Designing a small helical binder for a DUF1579 protein

How can a bundle of helices hold on to a surface where nonpolar side chains, charges and exposed loop backbone lie side by side? That was the problem posed by this site on a DUF1579 domain-containing protein from Gemmatimonadota. Covering nonpolar surface is generally favorable, but any polar group covered along with it must give up water and find a new partner. All structures and binding effects described here came from computer models, and none is an experimental result.

The target sequence was: MPLRTAITLLAVSATALSAQAPDPAALMRRSREALAPIQRIVGQWEGDARAWEGPGEPIAVRQHEDVVFGAAGTVIQIRGTGRNPQSRAIVFEAAATIWFDPQANRVRMRTHRDGNSVEPEIEIRPDTIVWGFPVPGGRVRYVIALTDSTWHEVGHYERSGARPIQTIEMHLRRTAPPR

The starting design, a 94-residue minibinder, was: MEDDDFKDLLSSNDGLAKSLSSQLNKDYKSAEDFLEAMYDFVVEQSKNDDISPRALSYAIRLFSFRARGYITSDADLRAFKAVKEELKRRVESR

Structure prediction before any mutation:
Amino acid sequence: MPLRTAITLLAVSATALSAQAPDPAALMRRSREALAPIQRIVGQWEGDARAWEGPGEPIAVRQHEDVVFGAAGTVIQIRGTGRNPQSRAIVFEAAATIWFDPQANRVRMRTHRDGNSVEPEIEIRPDTIVWGFPVPGGRVRYVIALTDSTWHEVGHYERSGARPIQTIEMHLRRTAPPR
Amino acid sequence: MEDDDFKDLLSSNDGLAKSLSSQLNKDYKSAEDFLEAMYDFVVEQSKNDDISPRALSYAIRLFSFRARGYITSDADLRAFKAVKEELKRRVESR
Repeated sequence: MPLRTAITLLAVSATALSAQAPDPAALMRRSREALAPIQRIVGQWEGDARAWEGPGEPIAVRQHEDVVFGAAGTVIQIRGTGRNPQSRAIVFEAAATIWFDPQANRVRMRTHRDGNSVEPEIEIRPDTIVWGFPVPGGRVRYVIALTDSTWHEVGHYERSGARPIQTIEMHLRRTAPPR
Repeated sequence: MEDDDFKDLLSSNDGLAKSLSSQLNKDYKSAEDFLEAMYDFVVEQSKNDDISPRALSYAIRLFSFRARGYITSDADLRAFKAVKEELKRRVESR
């Protein structure tokens, strides 16, 4: 806030803002509670993935996911890296955040890859994340299923009235505990 | 995964998204008909300078997902790969 504006507005606005502002501890508690059903995702994970970029054999990828809580436990931060299993060259790198929006009263997700950012739709259930977005002709949809030691993710291109077309599958195992 | 191109495709051109949706939802009678539709669509859209290379690349990707159920012979697979590589080259040269 500019100093010239802050002096006048603070005499009135600071009192009004303080009276109207939500309790930060309560907001943080709501956020942590909203993310609790998927807290098992936190930790380090590694395993094999297959991607179908068209007809023919899928592309094999060695996937690593590094997942932490950030912002005092109110955000889940994900860093994913996929490597060619033979050459070990990075073929895929992405980041994501998952957080609770108290205004919308829902969990939200944002992804970052190749200089671009997008907000997919996301639904969480106990140890399960369903995420994706509409695309021309249908949608892409991913389902993550977690246990204490496994992360299984399957993605599809879906069209109304047609069989889903699988685009990716990952079988990851936990390599480091949460924290 | 290149899912981030979706927003560029929809936000930059509703007509492109509708046209692409129409092509992707057709039932093609043969691999040849599918590949012709894929090639013709991308080449025609590439003539419009308002359509970004990223949007064209995403169109190629979605056609490639649809192709997975059509392309079953080695000859068809070679044809698909040739079409896809030619389209990628055209898009990258813009």

In the starting model, binder helices 1, 2 and 4 gathered around the target's Val135-Pro136-Gly137 loop. Helix 4 continued across target Tyr157 and Thr167, then joined helix 5 around a second target loop, Gly54-Pro55-Gly56. Each variant was built on the running best and compared with it. All changes were in the binder.

1. D4N + A67L ranked far worse than the starting design. Asp4, in the N-terminal loop, had rested against target Asn116 and Val118; asparagine left Val118, reached Arg113, and hydrogen bonded to Thr111 and the Asn116 backbone. In helix 4, Leu67 met target Pro55 as alanine had. Its bulk may have fitted poorly there, but the contacts did not explain the drop.

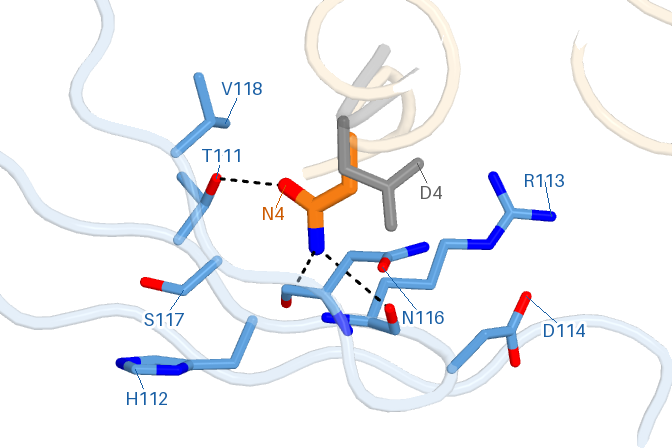
D4N near target Thr111, Arg113, Asn116 and Val118, with the old side chain gray, the new one orange and target residues blue. Dashes in these pictures mark polar contacts in a single prediction; the discussion ignores those that don't recur across predictions.

2. K7V + R66L ranked better and became the running best. Arg66, in helix 4, had placed its positive charge near target Arg159. Leucine kept contact with Arg159 without that charge, though it gave up Tyr157. In helix 1, Val7 retained lysine's contact with target Val118 and added Phe133. The backbone of binder Leu24 also gained a hydrogen bond to Arg159. Less repulsion and more nonpolar contact were both plausible contributors.

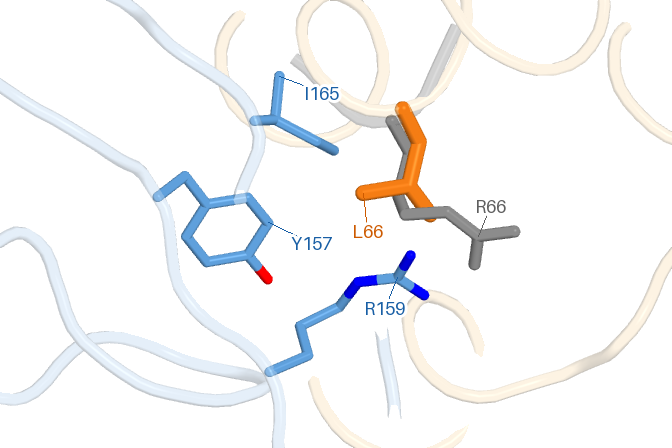
R66L beside target Tyr157, Arg159 and Ile165.

3. For D5N + L66H, the predicted effect was strongly negative. Asn5, in the N-terminal loop, removed a negative charge near target Asp114 and only grazed Asn116. Unlike leucine, His66 hydrogen bonded to target Tyr157 and Arg159. However, the binder lost the Leu24 bond to Arg159, along with the contacts of Val7 with target Phe133 and Leu10 with target Pro136. The new polar bonds may not have repaid those losses.

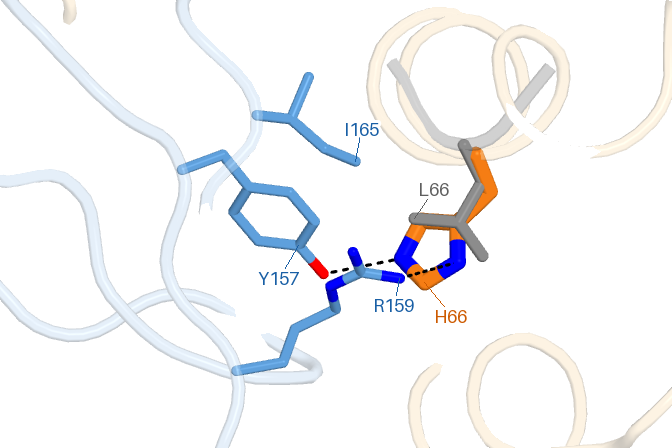
L66H with target Tyr157, Arg159 and Ile165.

4. L77F + K84F ranked far worse. Both positions lay in helix 5. Phe77 extended leucine's contact with target Pro55 to Gly56, while Phe84 lay against Gly54 and Pro55 but gave up lysine's hydrogen bond to the target Glu53 backbone. The added rings may have crowded this loop while depriving its backbone of a partner.

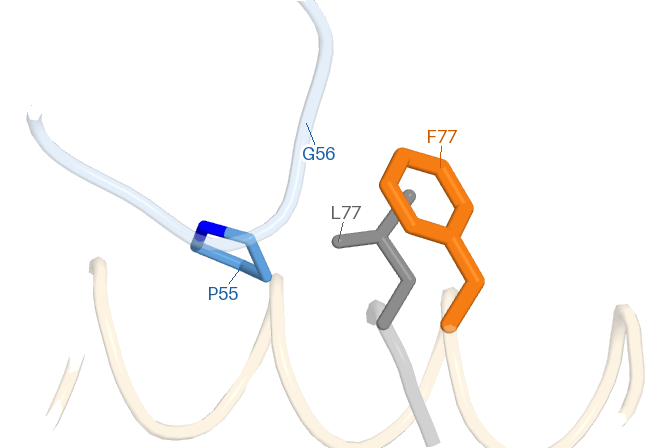
L77F next to target Pro55 and Gly56.

5. F34E + S64G had a large negative predicted effect. Phe34, in helix 3, had no lasting contact with the target, whereas glutamate formed a salt bridge with target Arg159. Position 64, in helix 4, only skimmed target Glu53 through Pro55 as either residue. Binder Asp3 also lost its hydrogen bond to target Tyr142. The fold may have suffered, since Phe34 could have supported the core and glycine tends to weaken helices.

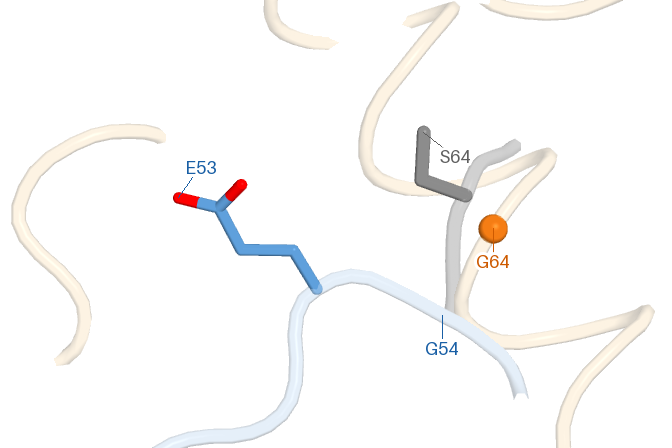
S64G near target Glu53 and Gly54.

6. D3E + L9I ranked about the same as the running best. In the N-terminal loop, the longer Glu3 kept contact with target Phe133 and reached Val140, but it lay against Tyr142 without aspartate's hydrogen bond. Neither residue at position 9, in helix 1, engaged the target consistently. These conservative changes seemed tolerated, but were not kept.

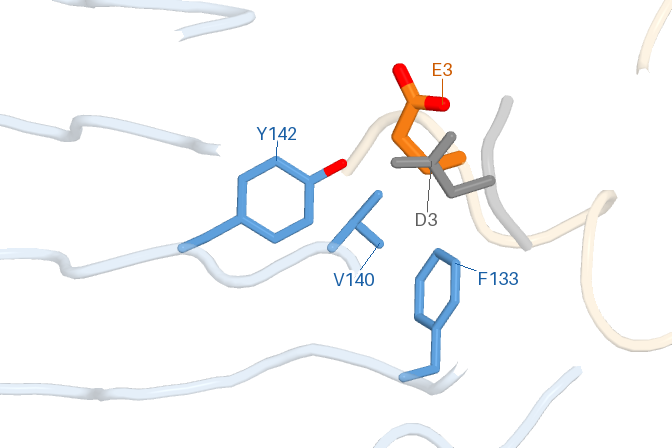
D3E among target Phe133, Val140 and Tyr142.

7. With L10V + S21D, the predicted effect was essentially neutral. Leu10, in helix 1, had covered target Val135 and Pro136, and the shorter valine just brushed Pro136. In helix 2, Asp21 lost serine's contact with Pro136 but preserved the hydrogen bond to the target Gly137 backbone. That bond, and a new contact between binder Leu24 and Gly137, may have cushioned the losses.

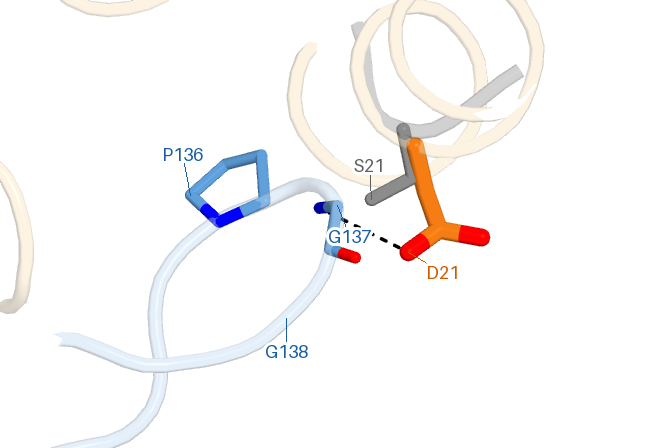
S21D beside target Pro136, Gly137 and Gly138.

8. N25I + R54F also left the ranking about level. Asn25, in helix 2, had been at the fringe of target Gly137 and Arg159, and isoleucine settled against Gly137. In helix 4, Arg54 had only grazed target Asp114 and Asn116, and phenylalanine found no regular partner. Making these peripheral positions nonpolar brought no apparent benefit.

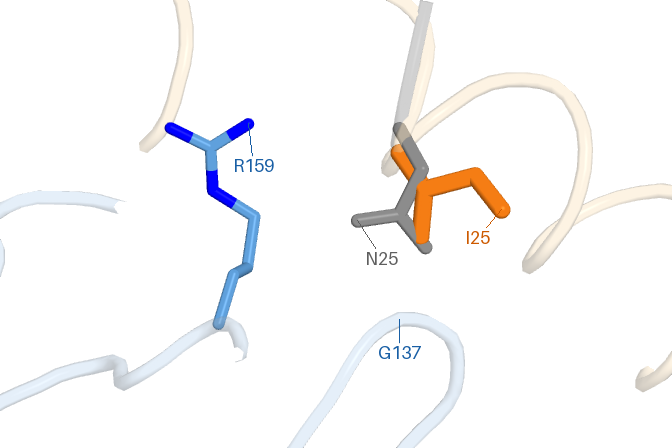
N25I near target Gly137 and Arg159.

9. L62Y + K84T ranked worse. Leu62, in helix 4, had spanned target Pro136 and Tyr157; tyrosine kept Tyr157 but exchanged Pro136 for Val135. The short Thr84 lost touch with the target, including the hydrogen bond to the Glu53 backbone. That bond had now vanished in both variants altering Lys84, which suggested it was useful, although each carried another change.

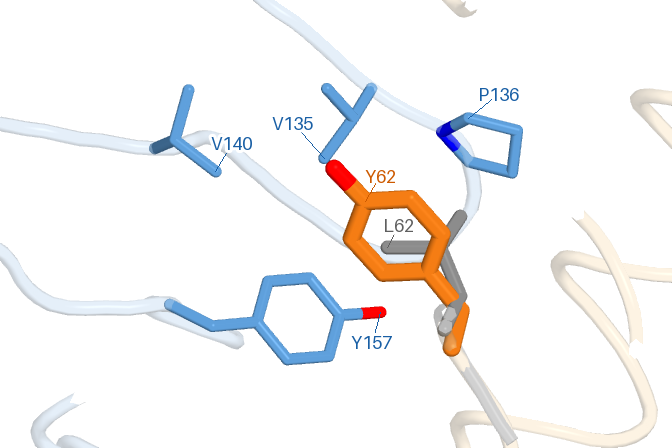
L62Y among target Val135, Pro136, Val140 and Tyr157.

10. The predicted effect of L20G + F65L was negative. Glycine removed the contact between Leu20 and target Pro136, and probably made helix 2 more flexible. In helix 4, Leu65 still reached target Tyr157 and Thr167, but offered less surface than the phenylalanine ring. Either reduction in nonpolar cover could have accounted for the result.

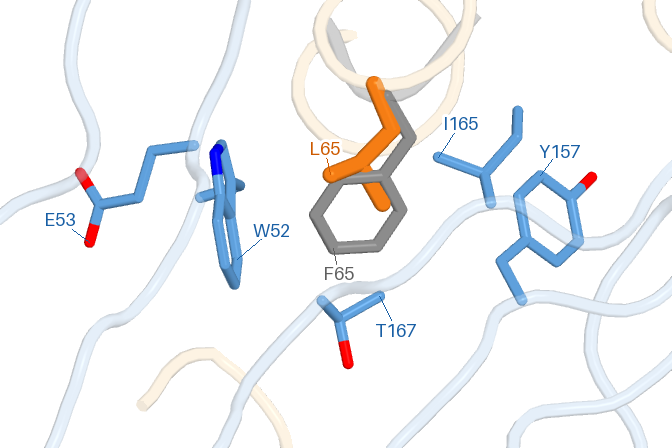
F65L with target Trp52, Glu53, Tyr157, Ile165 and Thr167.

11. L24I + F80L ranked far worse, and the model could not place the binder reliably. Leu24, in helix 2, had lain against target Pro136 with its backbone bonded to Arg159, while Phe80, in helix 5, had covered target Pro55. Isoleucine branches closer to the backbone, and leucine lacks a flat ring, so the fit at either proline may have suffered. There were no dependable new contacts to inspect.

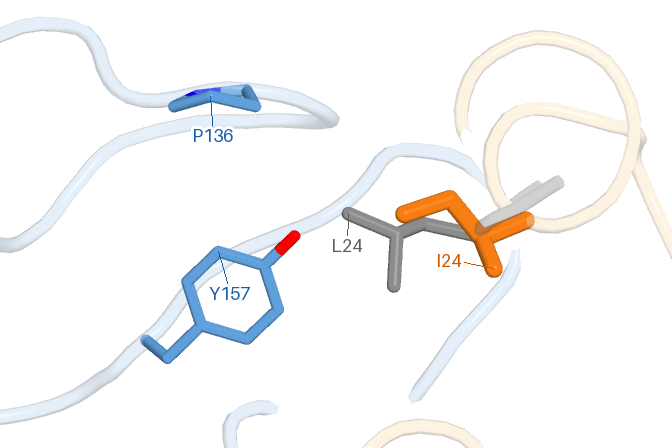
L24I near target Pro136 and Tyr157.

12. F6Q + N25F ranked worse. In helix 1, Phe6 had met target Val135; the polar glutamine met Phe133 instead, and binder Val7 lost its own contact with Phe133. Phe25 lay against target Gly137 and Arg159, which asparagine had only skimmed. Losing the ring at position 6 may have been costly, although excess bulk at position 25 was also possible.

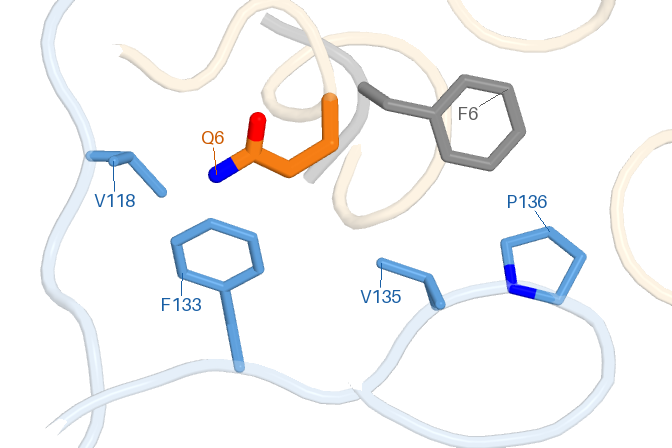
F6Q among target Val118, Phe133, Val135 and Pro136.

13. E2N + F65S produced a strongly negative predicted effect. Glu2, in the N-terminal loop, had formed a salt bridge with target Arg113, despite lying near the negatively charged Glu53. Asparagine lost that bridge and contacted Tyr142. Ser65 scarcely reached target Tyr157 and Ile165, leaving behind the ring's contacts with Tyr157 and Thr167. Binder Arg61 also lost its salt bridge to Glu53. Together with variant 10, this suggested that position 65 benefited from a large nonpolar side chain.

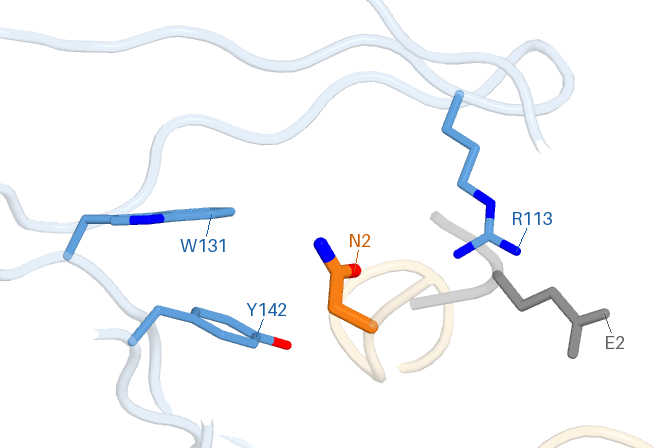
E2N with target Arg113, Trp131 and Tyr142, the old binder laid onto the new pose.

14. D4L + R54K ranked about even with the running best. Leu4 gave up aspartate's hydrogen bond to target Thr111 and its contact with Phe133, lying instead along Thr111, His112, Arg113 and Val118. Lys54 remained marginal, near target Asn116. The salt bridge from binder Arg61 disappeared again, so neither it nor the charge on Asp4 seemed essential.

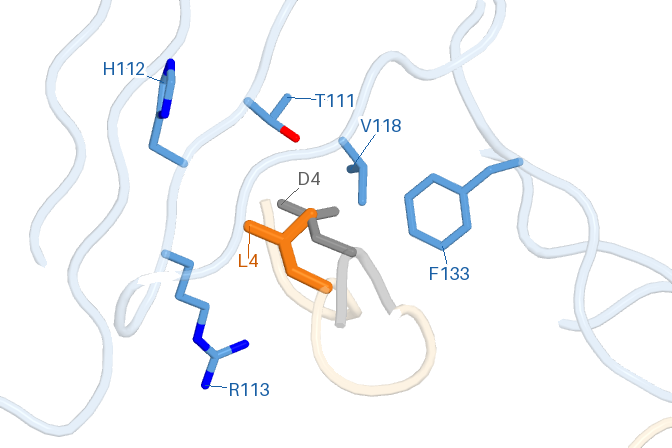
D4L beside target Thr111, His112, Arg113, Val118 and Phe133.

15. M1Q + A17G ranked better and was carried forward as the running best. Gln1 dropped the terminal methionine's contact with target Phe92, and position 17, in helix 2, stayed at the edge of target Pro136. The binder shifted, bringing its Phe6, Leu24 and Tyr58 against target Asn116, Gly137 and Val135, respectively. Binder Asp5 left the similarly charged target Asp114, while Asp3 lost its bond to Tyr142. Any benefit was probably indirect, arising from this repositioning.

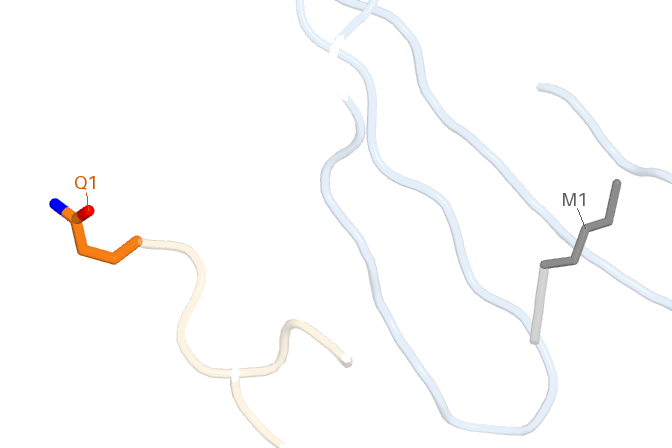
M1Q, with the old binder laid onto the new pose and no target residue close enough to be drawn.

16. F34E + S64G, repeated on the new running best, ranked far worse. Glu34 again formed a salt bridge with target Arg159 that phenylalanine could not, and position 64 remained marginal. The binder moved, losing the hydrogen bonds from its Leu24 backbone to Arg159 and from Asn25 to the target Gly137 backbone. On both backgrounds, the salt bridge apparently failed to offset the pair's costs.

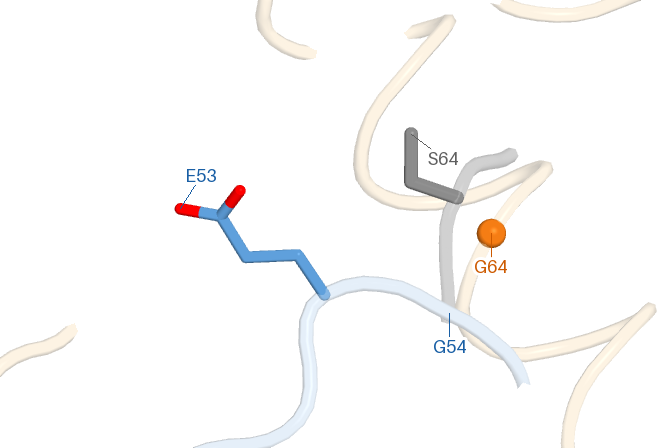
S64G beside target Glu53 and Gly54.

17. For R68H + F80N, the predicted effect was strongly negative, and no trustworthy bound arrangement emerged. Arg68, in helix 4, had stretched along target Trp52, Gly54 and Pro55 and hydrogen bonded to the Gln166 backbone. Histidine probably lacked that reach, and asparagine offered little to replace the Phe80 ring against Pro55. Both variants altering Phe80 had lost a reliable placement, though neither tested that change alone.

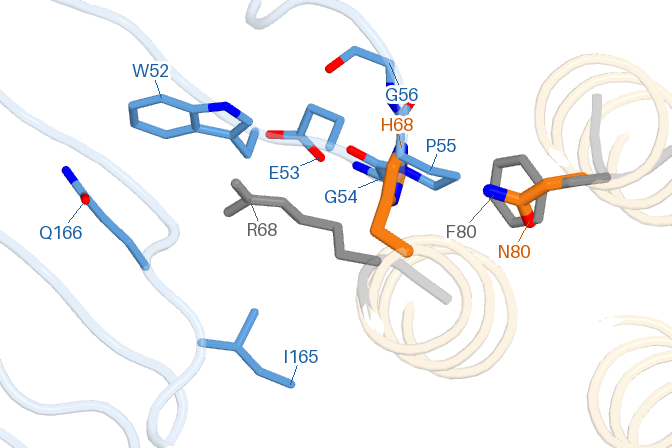
R68H + F80N near target Trp52 through Gly56, Ile165 and Gln166, the variant laid onto the earlier design's pose.

The best design overall was variant 15, carrying M1Q + K7V + A17G + R66L. It ranked far better than the start, and its interface was predicted with confidence.

Its sequence was: QEDDDFVDLLSSNDGLGKSLSSQLNKDYKSAEDFLEAMYDFVVEQSKNDDISPRALSYAIRLFSFLARGYITSDADLRAFKAVKEELKRRVESR

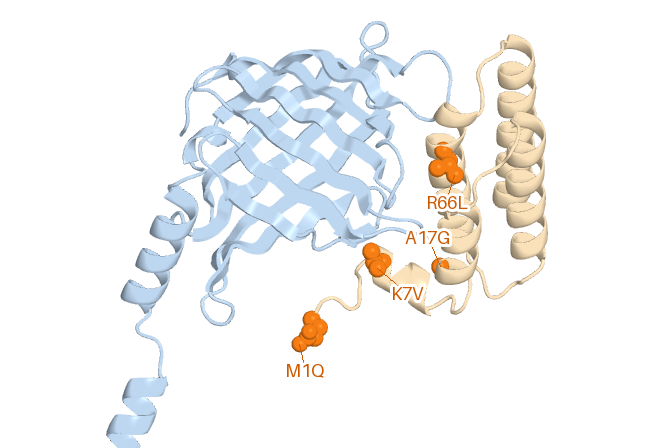
The final complex, with the target pale blue, the binder pale orange and side chains differing from the start as orange spheres.

What, then, did this target want? Because changes came in pairs, individual preferences remained inferences. The predictions favored nonpolar cover for both proline loops: binder Leu10, Leu20, Leu24, Tyr58 and Leu62 around target Val135 and Pro136, and binder Ala67, Ile71, Leu77 and Phe80 around target Pro55. Between them, they favored an aromatic ring at binder position 65 against target Tyr157 and Thr167, and leucine over arginine or histidine at position 66 beside target Arg159.

The favored polar contacts largely involved backbone. The long side chains of binder Arg68 and Lys84 reached the backbone of target Gln166 and Glu53, binder Ser21 and Asn25 reached that of Gly137, and the backbone of binder Phe6 paired with that of Ser117. The predictions argued against shrinking the aromatic residues at binder positions 6, 65 and 80, adding bulk around target Pro55, or accepting a new salt bridge or hydrogen bond at the likely expense of the fold and its existing fit.